# Substitutions in a minibinder against an Aquimarina nuclear transport factor 2 family protein

The binder covered a surface of helices, strands and loops on its target, a nuclear transport factor 2 family protein from Aquimarina. Lysines and arginines lay among aromatic side chains there, making the site both positively charged and partly hydrophobic.

Target sequence: MKKLLLLSVCLISFYITSGQSDKDQITETLLHYIEGTANGAPERIKKAFHKDLNLYSISNDTLSIRSGKKYISYFKEGKKRERVGKIVSIDVVNDAAIAKVEIDVPTRKRLYTDYMMLLKVKGTWKIIHKSYTHINY

The 75-residue minibinder met this surface with its second and third helices and its C-terminal tail.

Starting binder sequence: MSPRVQELAKKYEAIKAVVEANDPNVNKLAFKKKMEKLVEELLEAEANVKANGGDPKALALLDLMYDFVSEQLIG

All structures and binding outcomes described here were computational predictions, and none was tested experimentally. Each variant was made by substituting binder residues in the best design so far.

## 1. K32Q

Binder Lys32, in helix 2, hydrogen-bonded to target Ser57, Ser64 and Tyr132 and lay close to the like charge of Arg66. With glutamine in its place, computed binding went up. Gln32 gave up those bonds and rested against target Arg66, suggesting that relief of charge repulsion outweighed their loss. K32Q was carried forward.

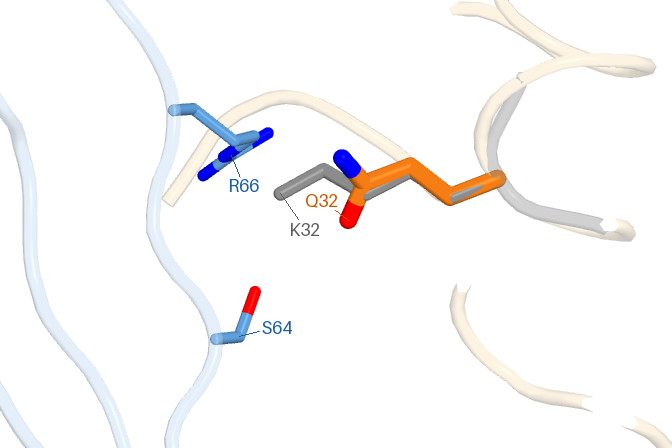
K32Q near target Ser64 and Arg66, with the old binder overlaid on the new pose, the old side chain gray, the new one orange and target residues blue. These views use one predicted model apiece and draw its polar contacts as dashes; the description keeps to bonds found in a majority of the models.

## 2. S70T

In helix 3, binder Ser70 formed a hydrogen bond with target Arg81. The modelled interaction was essentially unchanged by threonine, and serine was retained. Thr70 preserved the bond and also touched target Tyr74, so the extra methyl group appeared to fit without adding much.

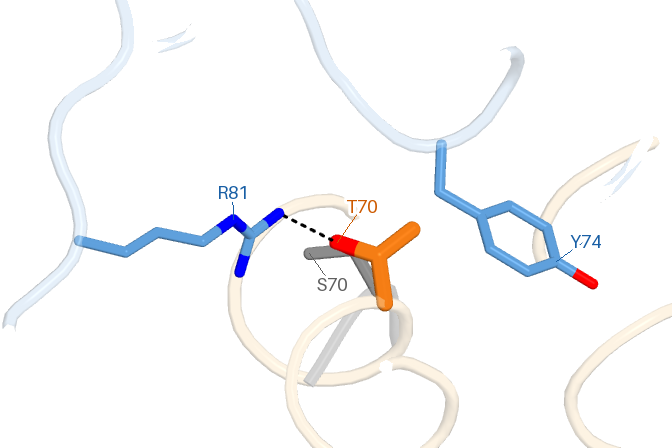
S70T with target Tyr74 and Arg81.

## 3. D63W and Y66D

Binder Asp63, in helix 3, formed salt bridges with target Lys76 and Lys79. Nearby binder Tyr66 lay against target Lys76 and hydrogen-bonded to Arg81 and the backbone of Tyr74 and Lys76. Replacing both lowered computed binding. Trp63 found no stable partner, while Asp66 only paired with target Lys76. The lost charge at 63, the lost ring at 66, or both could have been responsible.

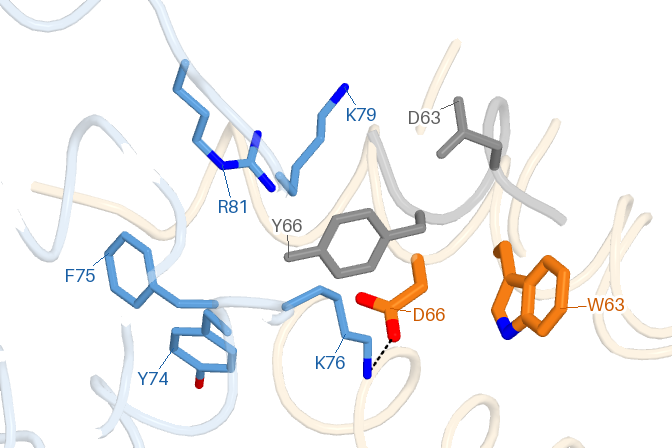
Y66D and D63W with target Tyr74, Phe75, Lys76, Lys79 and Arg81.

## 4. E46D and G75P

Binder Glu46, in helix 2, lay against target Lys76 in a salt bridge. The binder's terminal Gly75 made backbone hydrogen bonds to target Tyr71, Arg83 and Lys130. The modelled interaction got stronger, and both substitutions joined K32Q in the best design so far.

Asp46 kept the salt bridge. Pro75 kept the backbone bonds while its ring nestled against target Arg66, Tyr71, Tyr112 and Tyr132. Filling this aromatic site with a rigid residue was a plausible explanation, although neither substitution was tested alone.

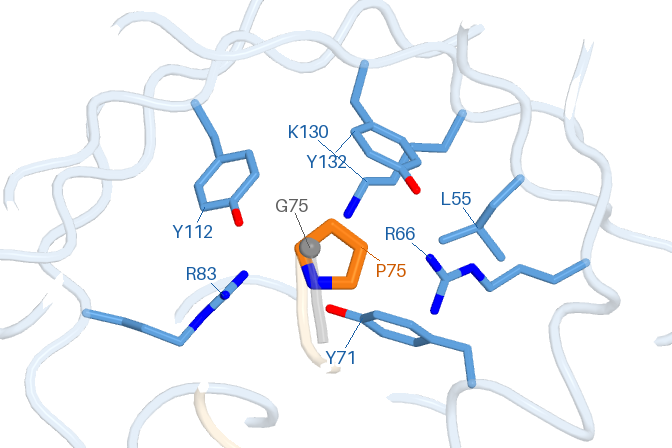
G75P among target Leu55, Arg66, Tyr71, Arg83, Tyr112, Lys130 and Tyr132.

## 5. E36L

From helix 2, binder Glu36 contacted target Lys70 and Tyr74, hydrogen-bonding to the latter. Computed binding fell sharply with leucine. Leu36 still touched target Tyr74, but its side chain offered neither a hydrogen bond nor a negative charge, which probably mattered beside a tyrosine and a lysine.

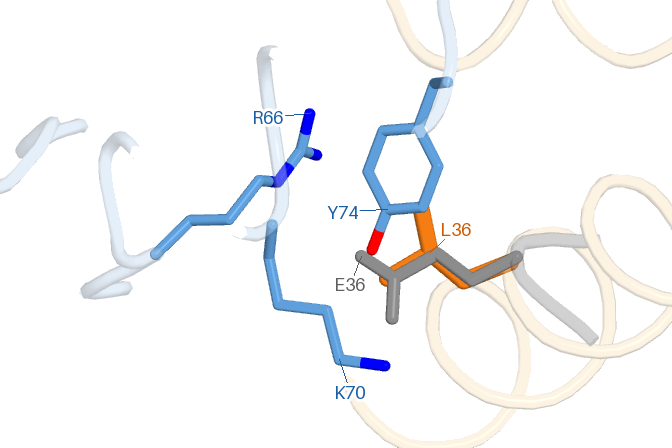
E36L with target Arg66, Lys70 and Tyr74.

## 6. S70Y

Binder Ser70, hydrogen-bonded to target Arg81, was exchanged for tyrosine. The modelled interaction became much weaker. The ring lay against target Phe75 and Arg81 without that bond, and binder Glu36 lost its hydrogen bond to target Tyr74. The added bulk may have shifted how the binder sat.

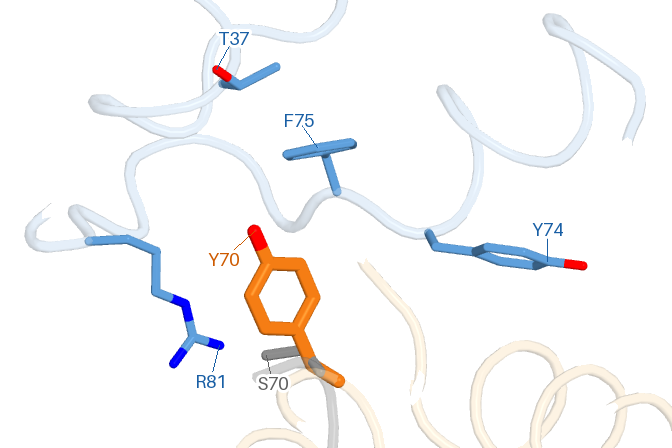
S70Y with target Thr37, Tyr74, Phe75 and Arg81.

## 7. Y66I

Binder Tyr66 now rested against target Lys76 and Lys79 and hydrogen-bonded to the backbone of Tyr74 and Lys76. Isoleucine brought a large drop in computed binding. Ile66 made no lasting contact with the target, probably because a short, branched side chain could not span the gap that the ring had filled.

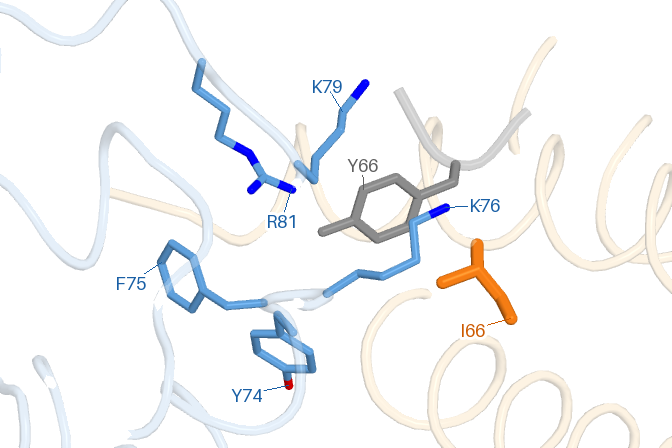
Y66I with target Tyr74, Phe75, Lys76, Lys79 and Arg81.

## 8. D67W

Binder Asp67, in helix 3, formed a salt bridge with target Lys79. Computed binding stayed about level with tryptophan, which was not adopted. Trp67 lay against the same lysine, so contact between the ring and the lysine's side chain may have compensated for the lost charge pair.

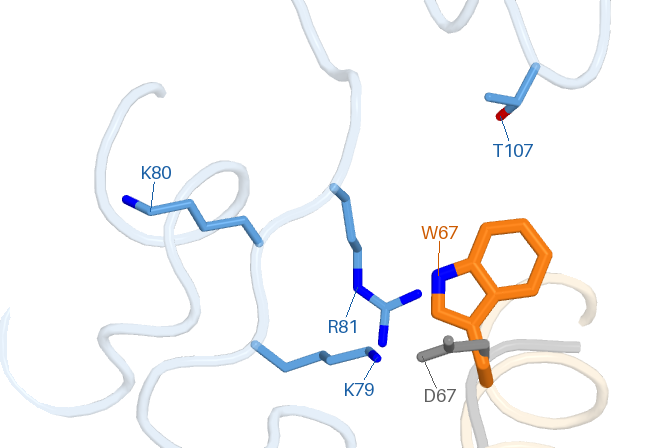
D67W with target Lys79, Lys80, Arg81 and Thr107.

## 9. L73F

At the end of helix 3, binder Leu73 touched target Tyr74 and bonded through its backbone to Arg66. Phenylalanine weakened the modelled interaction. Phe73 still met target Tyr74 but lost the backbone bond, and the salt bridge from binder Glu71 to target Arg81 disappeared. The larger ring may have displaced the helix end.

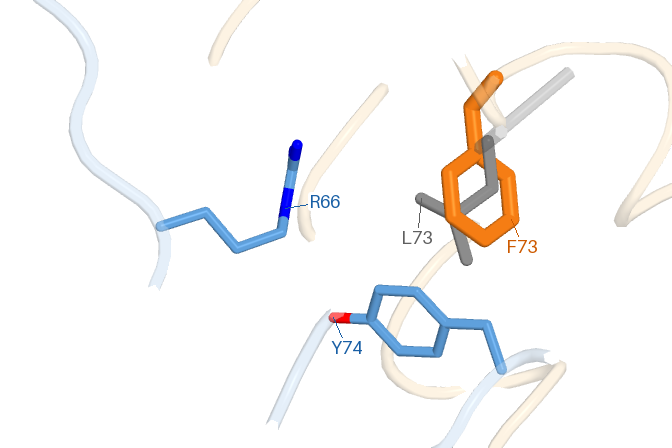
L73F with target Arg66 and Tyr74.

## 10. Y66W

Tryptophan replaced binder Tyr66, which contacted target Lys76 and Lys79 and bonded to the adjacent backbone. Computed binding went down steeply. Trp66 touched target Tyr74, Phe75 and Lys76 but made no hydrogen bonds to them. Aromatic character alone seemed insufficient, perhaps because the wider ring system fitted poorly.

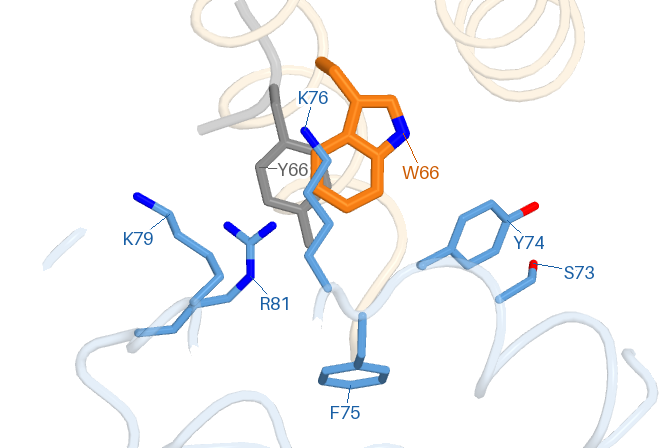
Y66W with target Ser73, Tyr74, Phe75, Lys76, Lys79 and Arg81.

## 11. Y66E and Q72Y

Binder Tyr66, seated against target Lys76 and Lys79, was changed together with binder Gln72, a helix 3 residue whose side chain and backbone hydrogen-bonded to target Arg108. The modelled interaction got far weaker. Glu66 formed a salt bridge with target Lys76 as binder Asp46 lost its own, and Tyr72 touched target Arg108 without hydrogen bonding. Either change could have contributed.

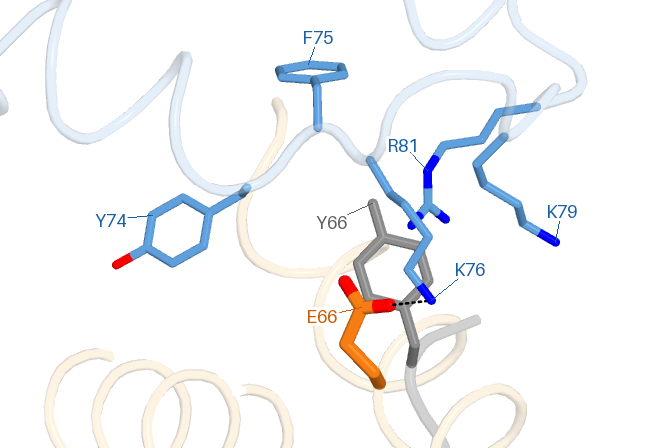
Y66E with target Tyr74, Phe75, Lys76, Lys79 and Arg81.

## 12. K28E

Binder Lys28, in helix 2, leaned on target Asn60. When its charge was reversed, computed binding went down. Glu28 only grazed target Ser59 and Asn60, and binder Gln32 and Glu36 lost their hydrogen bonds. An acid presumably gained little here because its immediate target neighbours were uncharged.

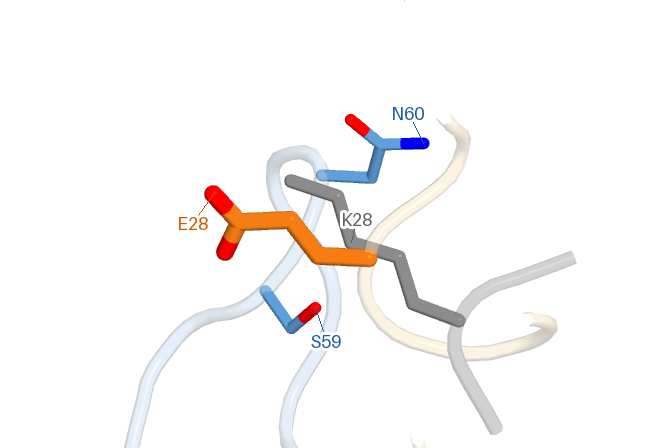
K28E with target Ser59 and Asn60.

## 13. L43W

Binder Leu43, in helix 2, sat against target Lys76. The modelled interaction was weaker with tryptophan. Trp43 maintained that contact, but binder Asp46 lost its salt bridge to the same lysine, suggesting that the large ring disturbed the local arrangement.

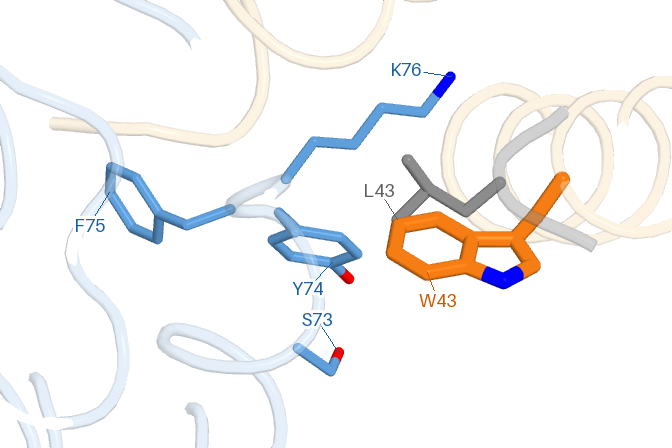
L43W with target Ser73, Tyr74, Phe75 and Lys76.

## 14. L43M and E71D

Binder Leu43 touched target Lys76, while binder Glu71, in helix 3, paired with target Arg81, hydrogen-bonded to Thr107 and met Arg108 through packing and a backbone bond. Computed binding dropped greatly when both were replaced. Met43 merely brushed target Ser73. Asp71 kept the salt bridge and backbone bond but lost the other contacts, probably through shorter reach. The effects could not be separated.

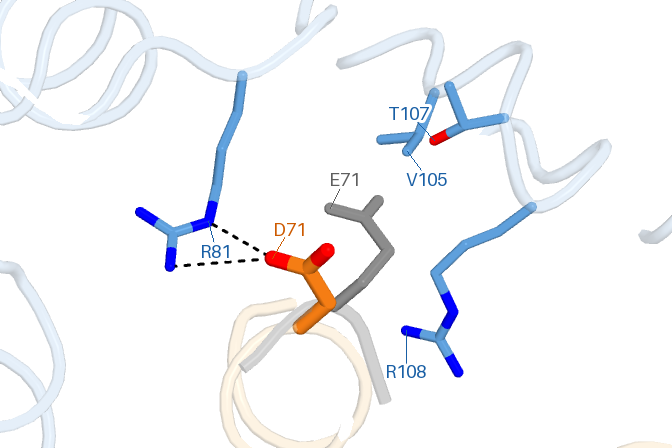
E71D with target Arg81, Val105, Thr107 and Arg108.

## 15. K50Y and L73F

Binder Lys50, in helix 2, lay near the like charge of target Lys76, and binder Leu73 contacted target Arg66 and Tyr74. The modelled interaction weakened markedly. Tyr50 had no persistent partner, and Phe73 again lost the backbone bond to target Arg66. The decline exceeded that of L73F alone, implying an added cost from K50Y that the contacts did not explain.

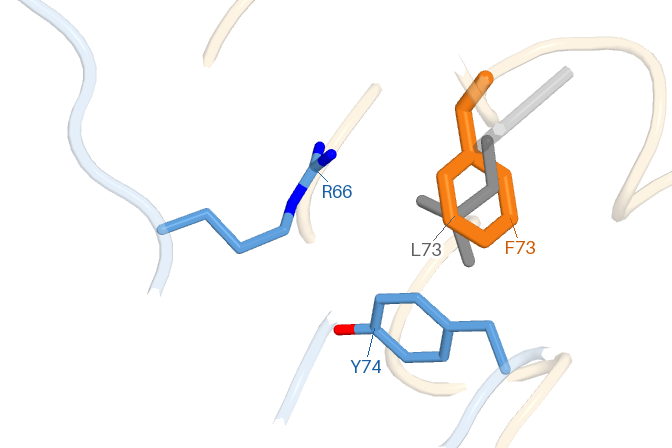
L73F beside target Arg66 and Tyr74.

## 16. L43K

Lysine replaced binder Leu43, which rested on target Lys76. Computed binding decreased. Lys43 left that contact and hydrogen-bonded to the backbone of target Ser73. The new bond apparently did not make up for the lost packing, and a positive charge may have been unwelcome near the target's lysines.

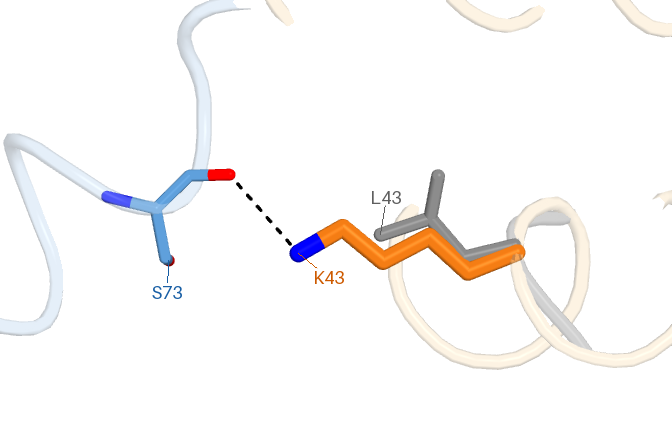
L43K with target Ser73, the old binder overlaid on the new pose.

## 17. D46P

Binder Asp46 held a salt bridge with target Lys76. With proline, the modelled interaction got weaker. Pro46 made no stable target contact. Loss of the charge pair was a likely cause, and proline, lacking a backbone amide hydrogen, may also have strained helix 2.

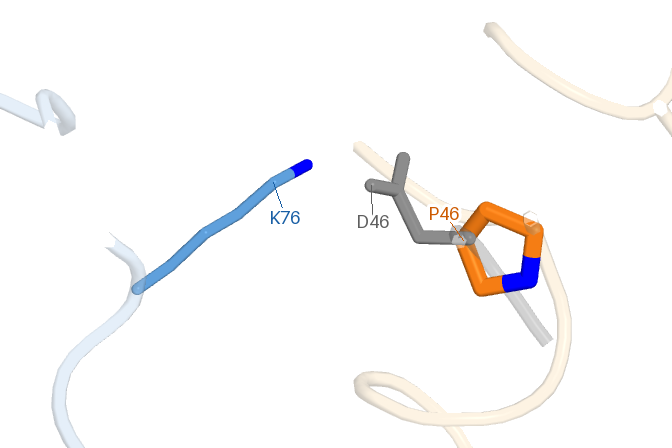
D46P with target Lys76.

## 18. Y66F and S70T

Binder Tyr66 touched target Lys76 and Lys79 and bonded to the backbone of Tyr74 and Lys76, while binder Ser70 bonded to target Arg81. Computed binding was about the same after both substitutions, and neither was kept. Phe66 lay against target Tyr74 and Lys76 without hydrogen bonds; Thr70 retained the bond to target Arg81 and touched Tyr74. Because S70T alone had been neutral in an earlier design, ring shape at 66 probably mattered more than the hydroxyl.

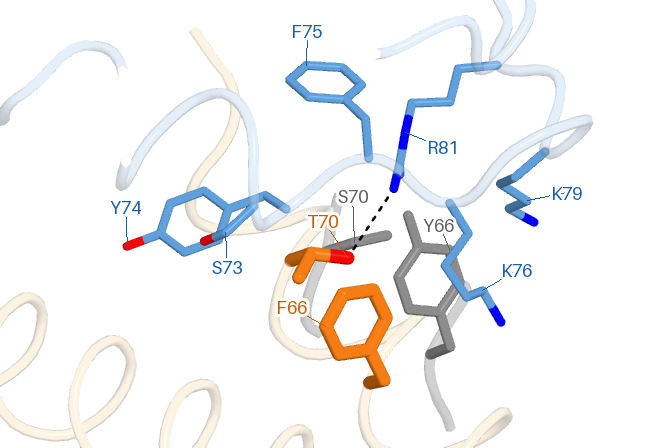
Y66F and S70T with target Ser73, Tyr74, Phe75, Lys76, Lys79 and Arg81.

## The final design and what the target favored

The best design overall carried K32Q, E46D and G75P. Its computed binding was far stronger than that of the starting design, and its interface was predicted with confidence.

Final binder sequence: MSPRVQELAKKYEAIKAVVEANDPNVNKLAFQKKMEKLVEELLEADANVKANGGDPKALALLDLMYDFVSEQLIP

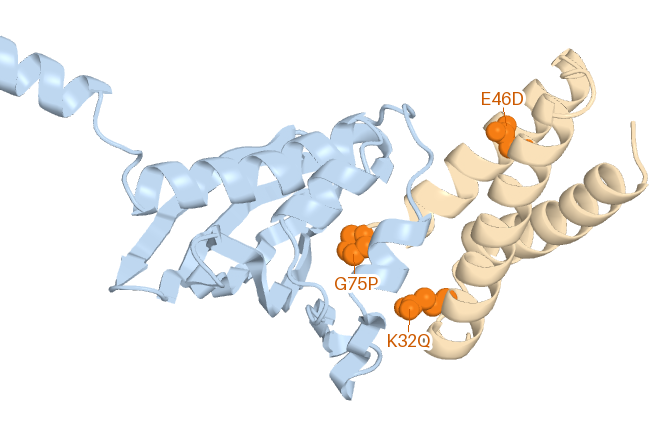
The whole final complex, with the target pale blue, the binder pale orange and side chains that differ from the start as orange spheres.

Along binder helix 3, the predictions favored a tyrosine-sized aromatic ring at 66 against target Lys76, a small hydroxyl-bearing residue at 70 beside target Arg81, and leucine at 73. Position 67 accepted aspartate or tryptophan. Along helix 2, they favored neutral glutamine at 32 beside target Arg66, glutamate at 36 against target Lys70 and Tyr74, and leucine at 43 with an acid at 46 around target Lys76. Evidence from paired substitutions alone also supported Asp63, Glu71 and Gln72 in the binder, and a terminal proline among the target's tyrosines.

The predictions disfavored bulkier rings at binder positions 43, 66, 70 and 73, removal of the ring at 66, leucine at 36, lysine at 32 or 43, and proline at 46. Although the surface was basic, glutamate at 28 lowered computed binding, so acids appeared best placed where they could directly reach a target lysine or arginine.